# Reading a minibinder interface on PtsN

A histidine on a β-strand, with an arginine and a second histidine close by, marks this site on PtsN, the PTS IIA-like nitrogen-regulatory protein of a Gammaproteobacteria bacterium. Leucines from nearby helices and loops surround this polar cluster.

Target sequence: MITSNLLAEDRIICNADVTSKKRALEVISELFCNNSNEVLPSHKIFEALINREKLGSTGLGKGIAIPHARISEIDEAVAALVKLKTPVDYDAIDSKPVDILFALLVPEHYTDEHLQVLAELAETLSSEDLCSQIRSESCATPLHQILLNWKTGKQDE

The starting design is a helical minibinder of 89 residues: DEDEEEIIEKILKKLKKYLKKIKKKIKKYKKEGKPISRTHLVAAYIMLIDIIKKETGDDPEIAKKMIKELKKLLKKEGYSEIIFNFLFQ

Folding the sequences together gives this model.
């Protein structure tokens, strides 16, 4: 379940205009940096994200990616959501370009918590209904509310 | 060298432990009638790479070796779903 502690509204960009995977990751890094009270330099976040990507793309398929990295300067996981104006090549396993990047920074000391957060995020983003709502929303505030109100694993319904 | 092989063995043990957790989750989903999608399998692979990265301490040569070993392990353990088969090209 996505919480306001994990994803703050000011870490959502609905219409980023970038043309490459590298630039998308730079935008994500700047977004985390601007939000971090000067604890996280943008270049450090970018290097961490790129170093993870070099081992294998974090593209989930169907235009979705979960770029992520462990960072030593944070005590709790934080996320950002960047929706791209135009999908970019991301080397995703299904070879489709990516337009939704749900980025995650996790504390270095996380072990099983890291995998738990990623598993829950992947479960949430496996919903075609949610991804359709993300793609159709042009404003960060209502998009944030859609995410906060989303129920992972809709078996309760 | 000898230290490298010891590291590789320790990492393989952790990967097998995580693979057991994946098997348990798949069985739980089947019992509950929940669908297992290609997205879940891709996410599992991404998380196995995360384990490798953590355990190799950003040493890219050891990490590359471990990714090759992971692919062998997935094939040997019968994780030959269409997503995992893609990894063997």
């Amino acid at each position: 379940m996505i919480t306001s502690n994990l994803l703050a509204e000011d870490r959502i960009i609905c219409n980023a205009d970038v043309t490459s995977k590298k630039r998308a990751l730079e935008v994500i890094s700047e977004l985390f940096c601007n939000n971090s009270n000067e604890v996280l330099p943008s270049h450090k976040i970018f290097e961490a994200l790129i170093n993870r990507e070099k081992l294998g793309s974090t593209g989930l398929g169907k235009g979705i990616a979960i770029p992520h990295a462990r960072i030593s300067e944070i005590d709790e996981a934080v996320a950002a959501l960047v929706k791209l104006k135009t999908p970019v090549d991301y080397d995703a396993i299904d070879s489709k370009p990516v337009d939704i990047l749900f980025a995650l920074l996790v504390p270095e000391h996380y072990t099983d918590e890291h995998l738990q957060v990623l598993a829950e995020l992947a479960e949430t983003l496996s919903s075609e209904d949610l991804c359709s709502q993300i793609r159709s929303e042009s404003c960060a505030t209502p998009l944030h509310q859609i995410l906060l109100n989303w129920k992972t694993g809709k078996q309760d319904e | 060298d000898e230290d490298e092989e010891e590291i590789i063995e320790k990492i393989l043990k952790k990967l097998k432990k995580y693979l057991k957790k994946i098997k348990k989750k798949i069985k739980k989903y089947k019992k509950e009638g929940k669908p297992i999608s290609r997205t879940h399998l891709v996410a599992a692979y991404i998380m196995l790479i995360d384990i490798i990265k953590k355990e190799t301490g950003d040493d890219p040569e050891i990490a590359k070796k471990m990714i090759k070993e992971l692919k062998k392990l997935l094939k040997k353990e019968g994780y030959s779903e269409i997503i995992f088969n893609f990894l063997f090209q």

The cluster consists of target His68, Arg52 and His114. The binder lays helix 2 across it, while helix 3 reaches target Leu55 and helix 4 reaches target Ile93. Every structure and binding outcome here is computed, and none has been measured. Mutations are always in the binder and are made on the current lead, the best design so far.

## Design 1: T39F/I67F

Binder Thr39, in helix 2, rests against target Leu60 and Ser126, and Ile67, in helix 3, meets target Leu55. Making both phenylalanine is predicted to diminish binding sharply. No reliable complex emerges, perhaps because one or both rings are too bulky.

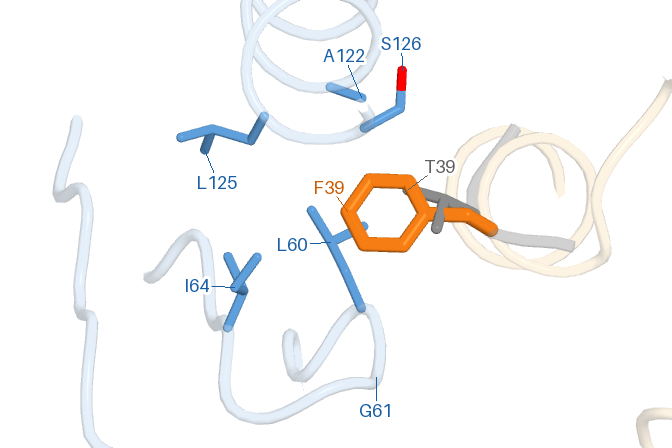
T39F, with the old side chain in gray, the new one in orange and target residues, including Leu60, Ala122 and Ser126, in blue. Only one of the repeated predictions is pictured each time, with dashes for its possible hydrogen bonds; the discussion ignores those that don't recur across predictions.

## Design 2: M47I/I49W

In helix 2, Met47 lies against target Leu115, Leu118 and Ala119, and Ile49 against target Arg52 and Leu55. The mutant is predicted to bind far more weakly, and its placement is uncertain. Either β-branching at 47 or a large indole at 49 could keep the helix from seating.

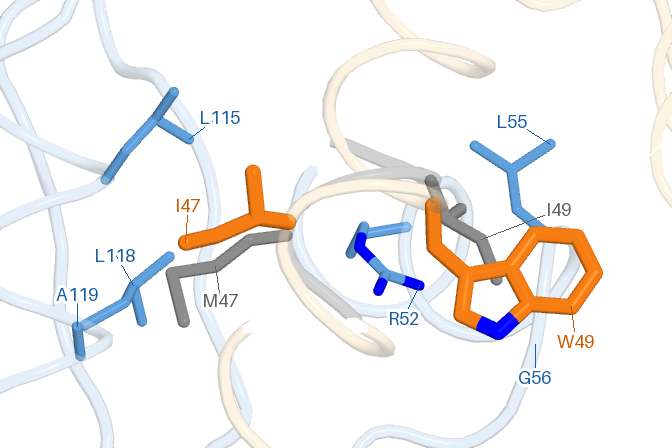
M47I/I49W with target Arg52, Leu55, Leu115, Leu118 and Ala119.

## Design 3: D50Q/F86R

Asp50, in helix 2, forms a salt bridge with target Arg52 and hydrogen bonds with His68 and His114. Binder Phe86, in helix 4, touches target Ile93. Predicted binding falls steeply, leaving no dependable pose. Glutamine cannot keep the salt bridge and arginine brings charge to a hydrophobic contact, so either may contribute.

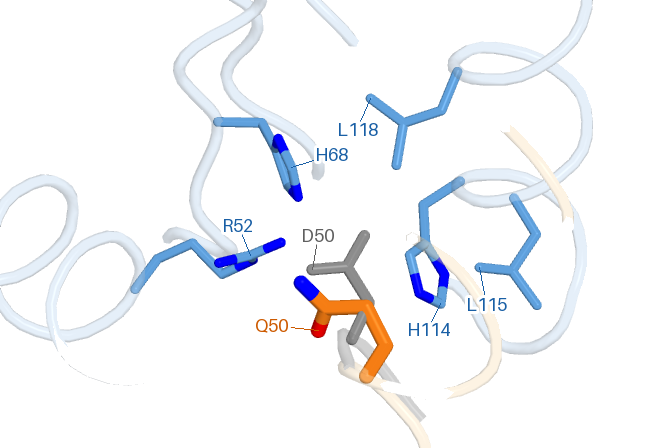
D50Q with target Arg52, His68 and His114.

## Design 4: Y29L/M47L

Tyr29, in helix 1, has no lasting contact with PtsN, whereas Met47 covers target Leu115, Leu118 and Ala119. Predicted binding is about the same, and the starting design remains the current lead. Binder Leu47 reaches the same patch, suggesting that leucine can stand in for methionine, although Asp50 loses its hydrogen bond to target His114.

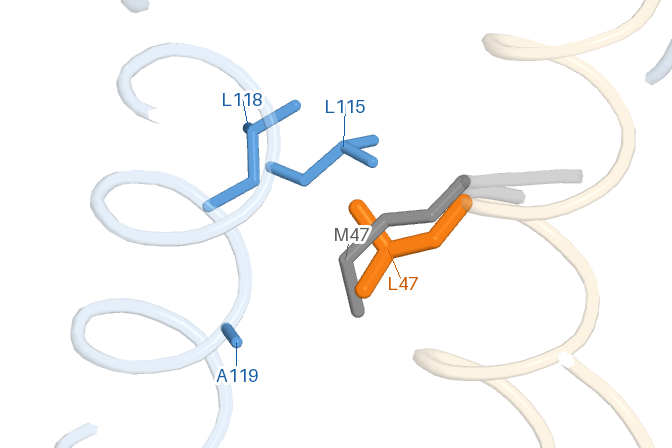
M47L with target Leu115, Leu118 and Ala119.

## Design 5: V42T/K64F

Val42, in helix 2, touches target Leu60 and Ile93, while Lys64, in helix 3, makes no persistent target contact. This pair is predicted to boost binding, and both mutations carry forward in the current lead.

Binder Thr42 keeps the valine's partners and Phe64 now leans on target Lys54 and Leu55, though Phe86 leaves target Ile93. The added nonpolar contact is a plausible source of the gain, but neither mutation is tested alone.

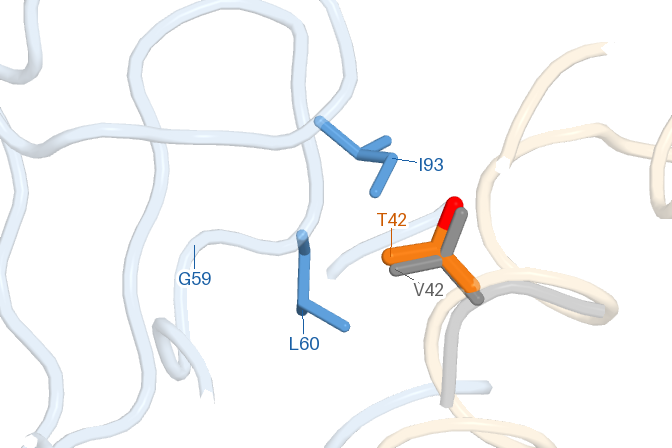
V42T with target Gly59, Leu60 and Ile93.

## Design 6: I46Y/I49F

Ile46, in helix 2, touches target Thr58 and makes a backbone hydrogen bond to target Arg52. A turn along, Ile49 meets target Arg52 and Leu55. With aromatic rings at both positions, the binder is predicted to bind much more weakly and cannot be placed reliably. This stretch may sit too close to PtsN to take the extra volume.

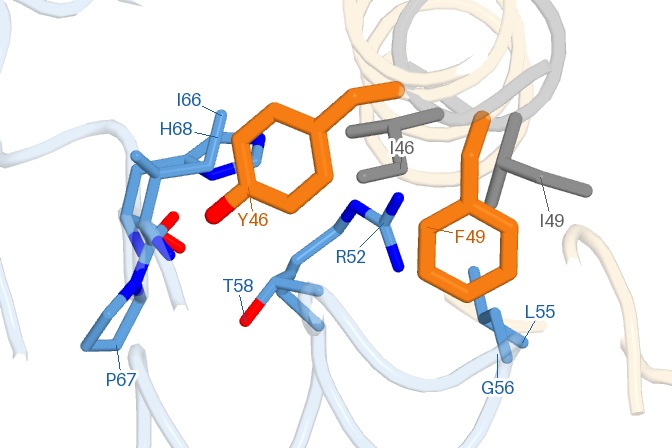
I46Y/I49F laid onto the earlier design's pose, with target Arg52, Leu55, Thr58, Ile66 and His68.

## Design 7: I49P/D50N

Binder Ile49 contacts target Arg52 and Leu55, and its neighbour Asp50 engages the polar cluster. These mutations are predicted to diminish binding severely, and no clear bound arrangement results. Proline probably distorts helix 2, while asparagine keeps the aspartate's shape without its charge. Either could be enough.

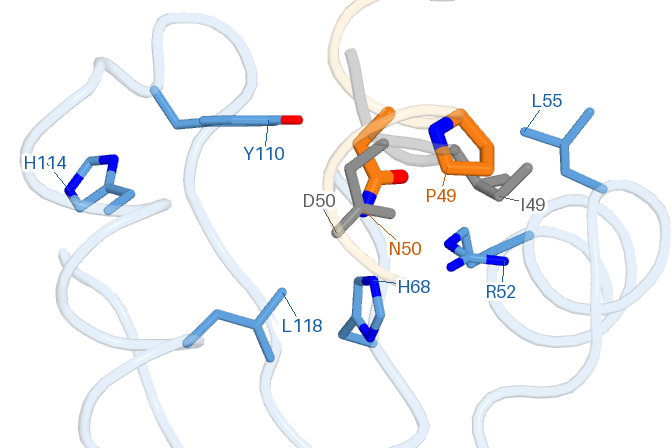
I49P/D50N with target Arg52, Leu55, His68 and His114.

## Design 8: D50G/I67L

Glycine replaces the Asp50 side chain that links target Arg52, His68 and His114, and leucine replaces Ile67 beside target Leu55. The design is predicted to bind far more weakly, with an unresolved pose. Losing the carboxylate and loosening the helix seems a likelier cause than the conservative swap at 67.

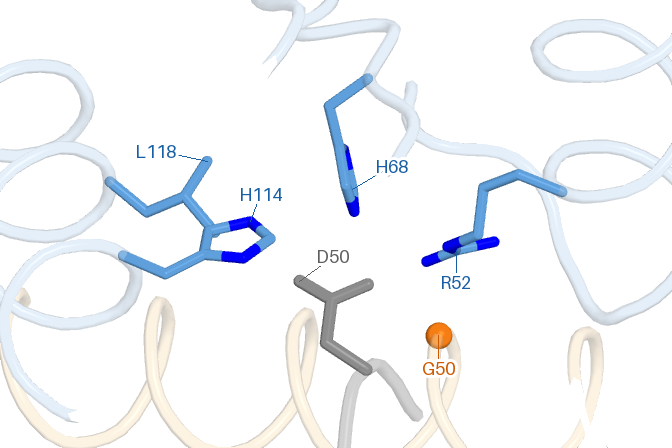
D50G with target Arg52, His68, His114 and Leu118.

## Design 9: A43V/K54M

In helix 2, Ala43 only grazes target Leu60 and Ala122, and binder Lys54 lies against target Arg70, bringing like charges together. Predicted binding is essentially unchanged, so the current lead stays.

Val43 reaches target Ala122, and Met54 contacts target Arg70, His114 and Leu115. Elsewhere, Phe86 regains target Ile93, but Thr39 leaves target Leu60 and His40 loses its close packing against target Glu123. The gains and losses may cancel.

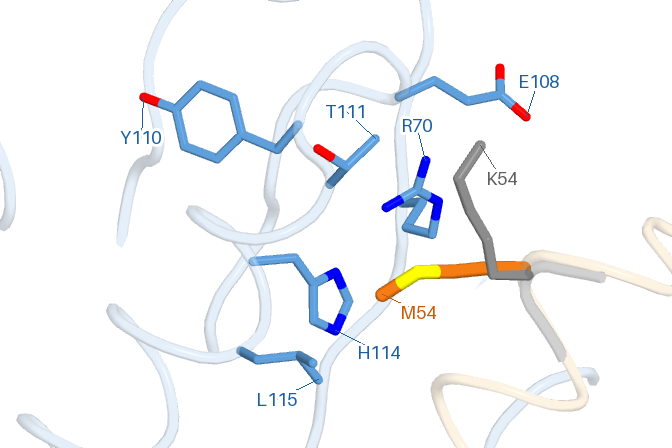
K54M with target Arg70, His114 and Leu115.

## Design 10: M47Q/L87V

Binder Met47 covers target Leu115, Leu118 and Ala119, and Leu87, in helix 4, meets target Ile93. A large drop in binding is predicted. Gln47 touches target Leu115 and hydrogen-bonds to its backbone but abandons the rest of the patch, while Val87 scarcely reaches target Ile93. The new hydrogen bond apparently cannot repay the lost hydrophobic contact.

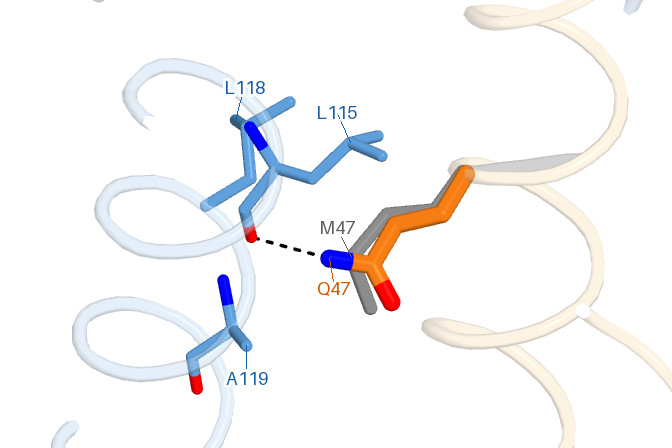
M47Q with target Leu115, Leu118 and Ala119.

## Design 11: D50S/L87K

Serine takes the place of Asp50 at the polar cluster, and lysine that of Leu87 against target Ile93. Together they are predicted to diminish binding greatly, with no trustworthy complex. Serine is uncharged and probably too short to span the cluster, and lysine may suit an isoleucine partner poorly.

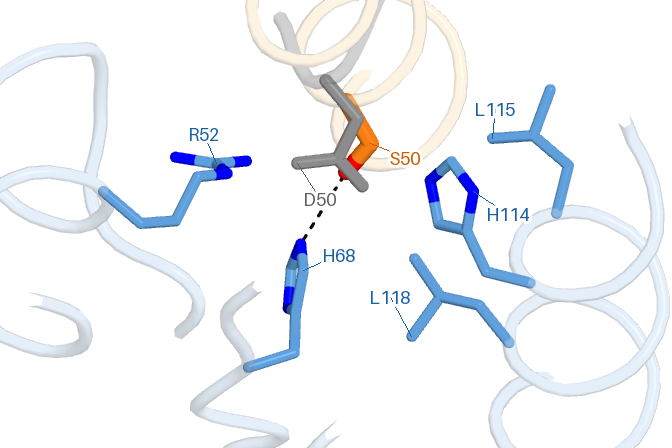
D50S with target Arg52, His68 and His114.

## Design 12: A43V/K53F

Binder Ala43 lightly brushes target Leu60 and Ala122, and Lys53, also in helix 2, runs along target Asn51 and Leu55. This design is predicted to bind more weakly.

Val43 again meets target Ala122, and Phe53 contacts target Asn51, Arg52 and Leu55. Binder Asp58 gains a salt bridge to target Arg70 but also approaches the like-charged Glu108. Meanwhile, Thr39 loses target Leu60, Met47 loses target Leu118, and Asp50 loses its hydrogen bond to target His114. Helix 2 may be shifting to accommodate the new side chains.

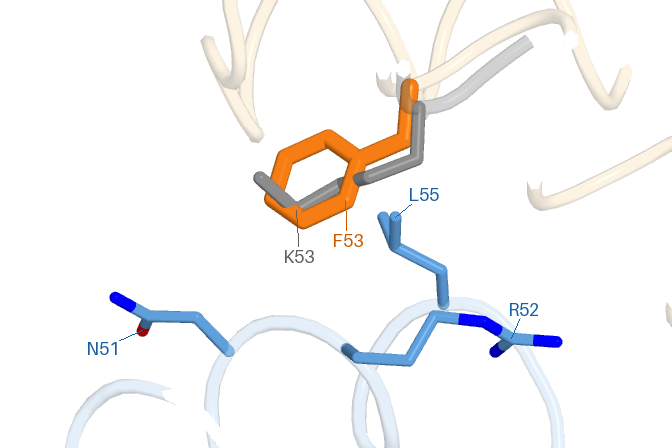
K53F with target Asn51, Arg52 and Leu55.

## Design 13: Y29H/K54H

In the current lead, Tyr29 just skims target Glu123, and binder Lys54 sits beside the positive target Arg70. Histidine at both positions leaves predicted binding about level. His29 has no lasting target contact, while His54 touches and hydrogen-bonds to target Arg70. The contacts do not explain why this friendlier pairing brings no gain.

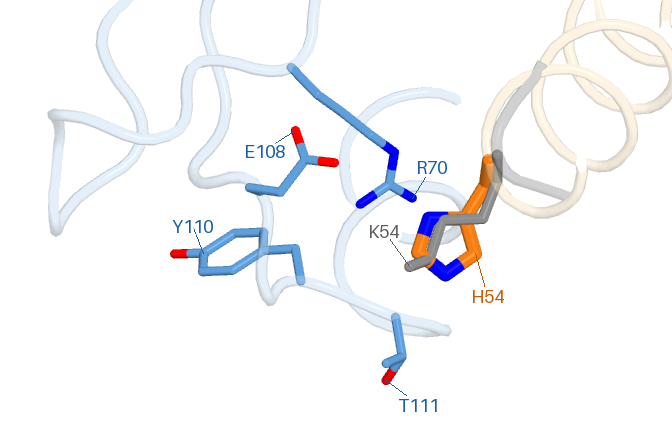
K54H with target Arg70, Glu108, Tyr110 and Thr111.

## Design 14: Y18H/T39V

Tyr18, in helix 1, has only marginal contact with target Leu115, and Thr39 rests on target Leu60 and Ser126. The mutant is predicted to bind about as tightly as the current lead, which is retained. Both new residues keep the old contacts, suggesting that the hydroxyl at 39 is dispensable.

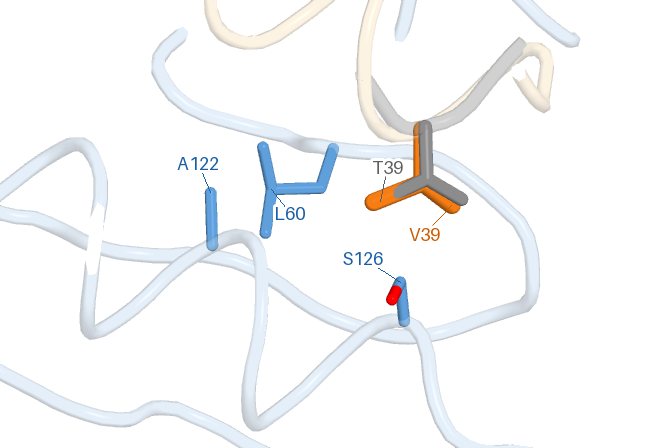
T39V with target Leu60, Ala122 and Ser126.

## Design 15: D50A/I67L

Binder Asp50, the partner of target Arg52, His68 and His114, becomes alanine, and Ile67, against target Leu55, becomes leucine. Predicted binding is much weaker, and the binder finds no convincing position. Alanine favors helices, so the flexibility of glycine is unlikely to explain design 8 by itself. The missing carboxylate fits both results, though both also carry I67L.

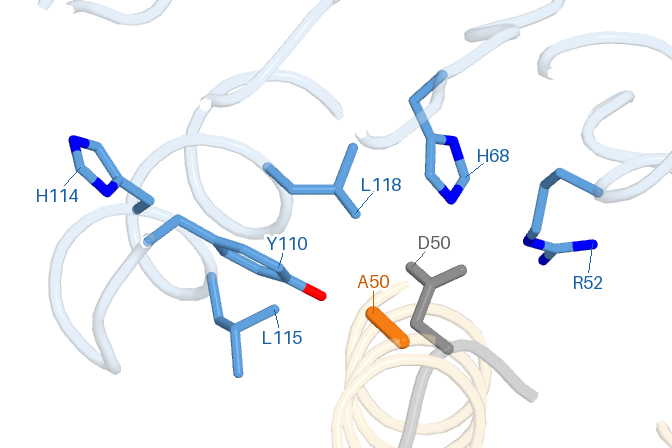
D50A with target Arg52, His68, Tyr110 and His114.

## Design 16: K53Y/K54M

Of these adjacent helix 2 lysines, Lys53 touches target Asn51 and Leu55, and Lys54 abuts target Arg70. The design is predicted to bind more tightly and becomes the current lead.

Tyr53 settles among target Arg52, Leu55, Ala69, Arg70 and His114, and hydrogen-bonds to the Arg70 backbone. Met54 contacts target Arg70, His114 and Leu115 without charge repulsion, and binder Ile46 picks up target Leu60. Phenylalanine in design 12 has no hydroxyl for such a bond, and K54M gives no net gain in design 9, which points toward the tyrosine. Both of those designs also carry A43V, however, so the credit stays with the pair.

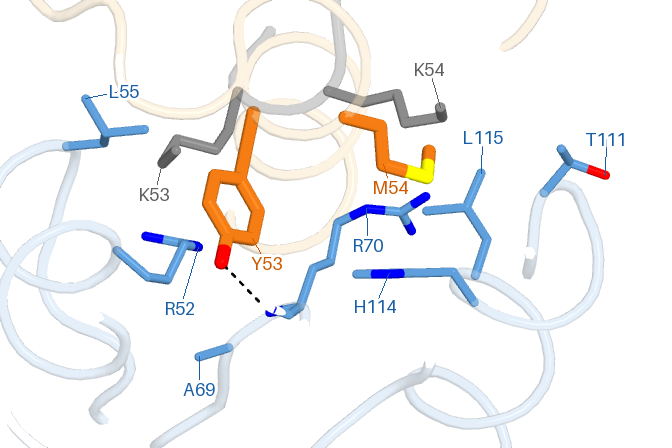
K53Y/K54M with target Arg52, Leu55, Ala69, Arg70, His114 and Leu115.

## The final design: V42T/K53Y/K54M/K64F

Design 16 is the best overall. It is predicted to bind more tightly than the starting design, and its interface is modelled with confidence.

Final sequence: DEDEEEIIEKILKKLKKYLKKIKKKIKKYKKEGKPISRTHLTAAYIMLIDIIYMETGDDPEIAFKMIKELKKLLKKEGYSEIIFNFLFQ

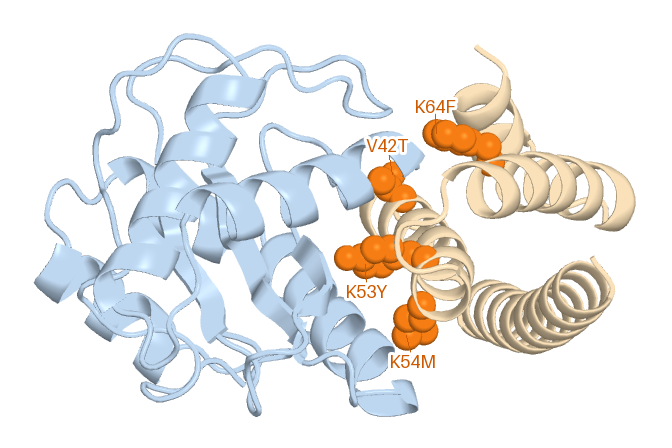
The whole final complex, with the target in pale blue, the binder in pale orange and the side chains that differ from the start as orange spheres.

## What PtsN wants from a binder

The predictions favor a helix that presents an aspartate, here Asp50, to target Arg52, His68 and His114. Every replacement tried comes with a large predicted loss. Each has a companion mutation, but the consistency argues for keeping the carboxylate.

Around it, they favor moderately sized nonpolar side chains: isoleucine at binder positions 46 and 49, and methionine or leucine at 47 against target Leu115, Leu118 and Ala119. Threonine or valine suits positions 39 and 42, beside target Leu60. Larger groups find room further out. Phe64, introduced with Thr42, joins Ala63 and Ile67 at target Leu55, while Tyr53 and Met54 offer a hydrogen-bonding ring and an uncharged chain near target Arg70.

The predictions argue against bulky aromatics at binder positions 39, 46, 49 and 67, proline within helix 2, isoleucine or glutamine at 47, and charged or shortened helix 4 side chains facing target Ile93. These cautions come from paired mutations, so each is less certain on its own.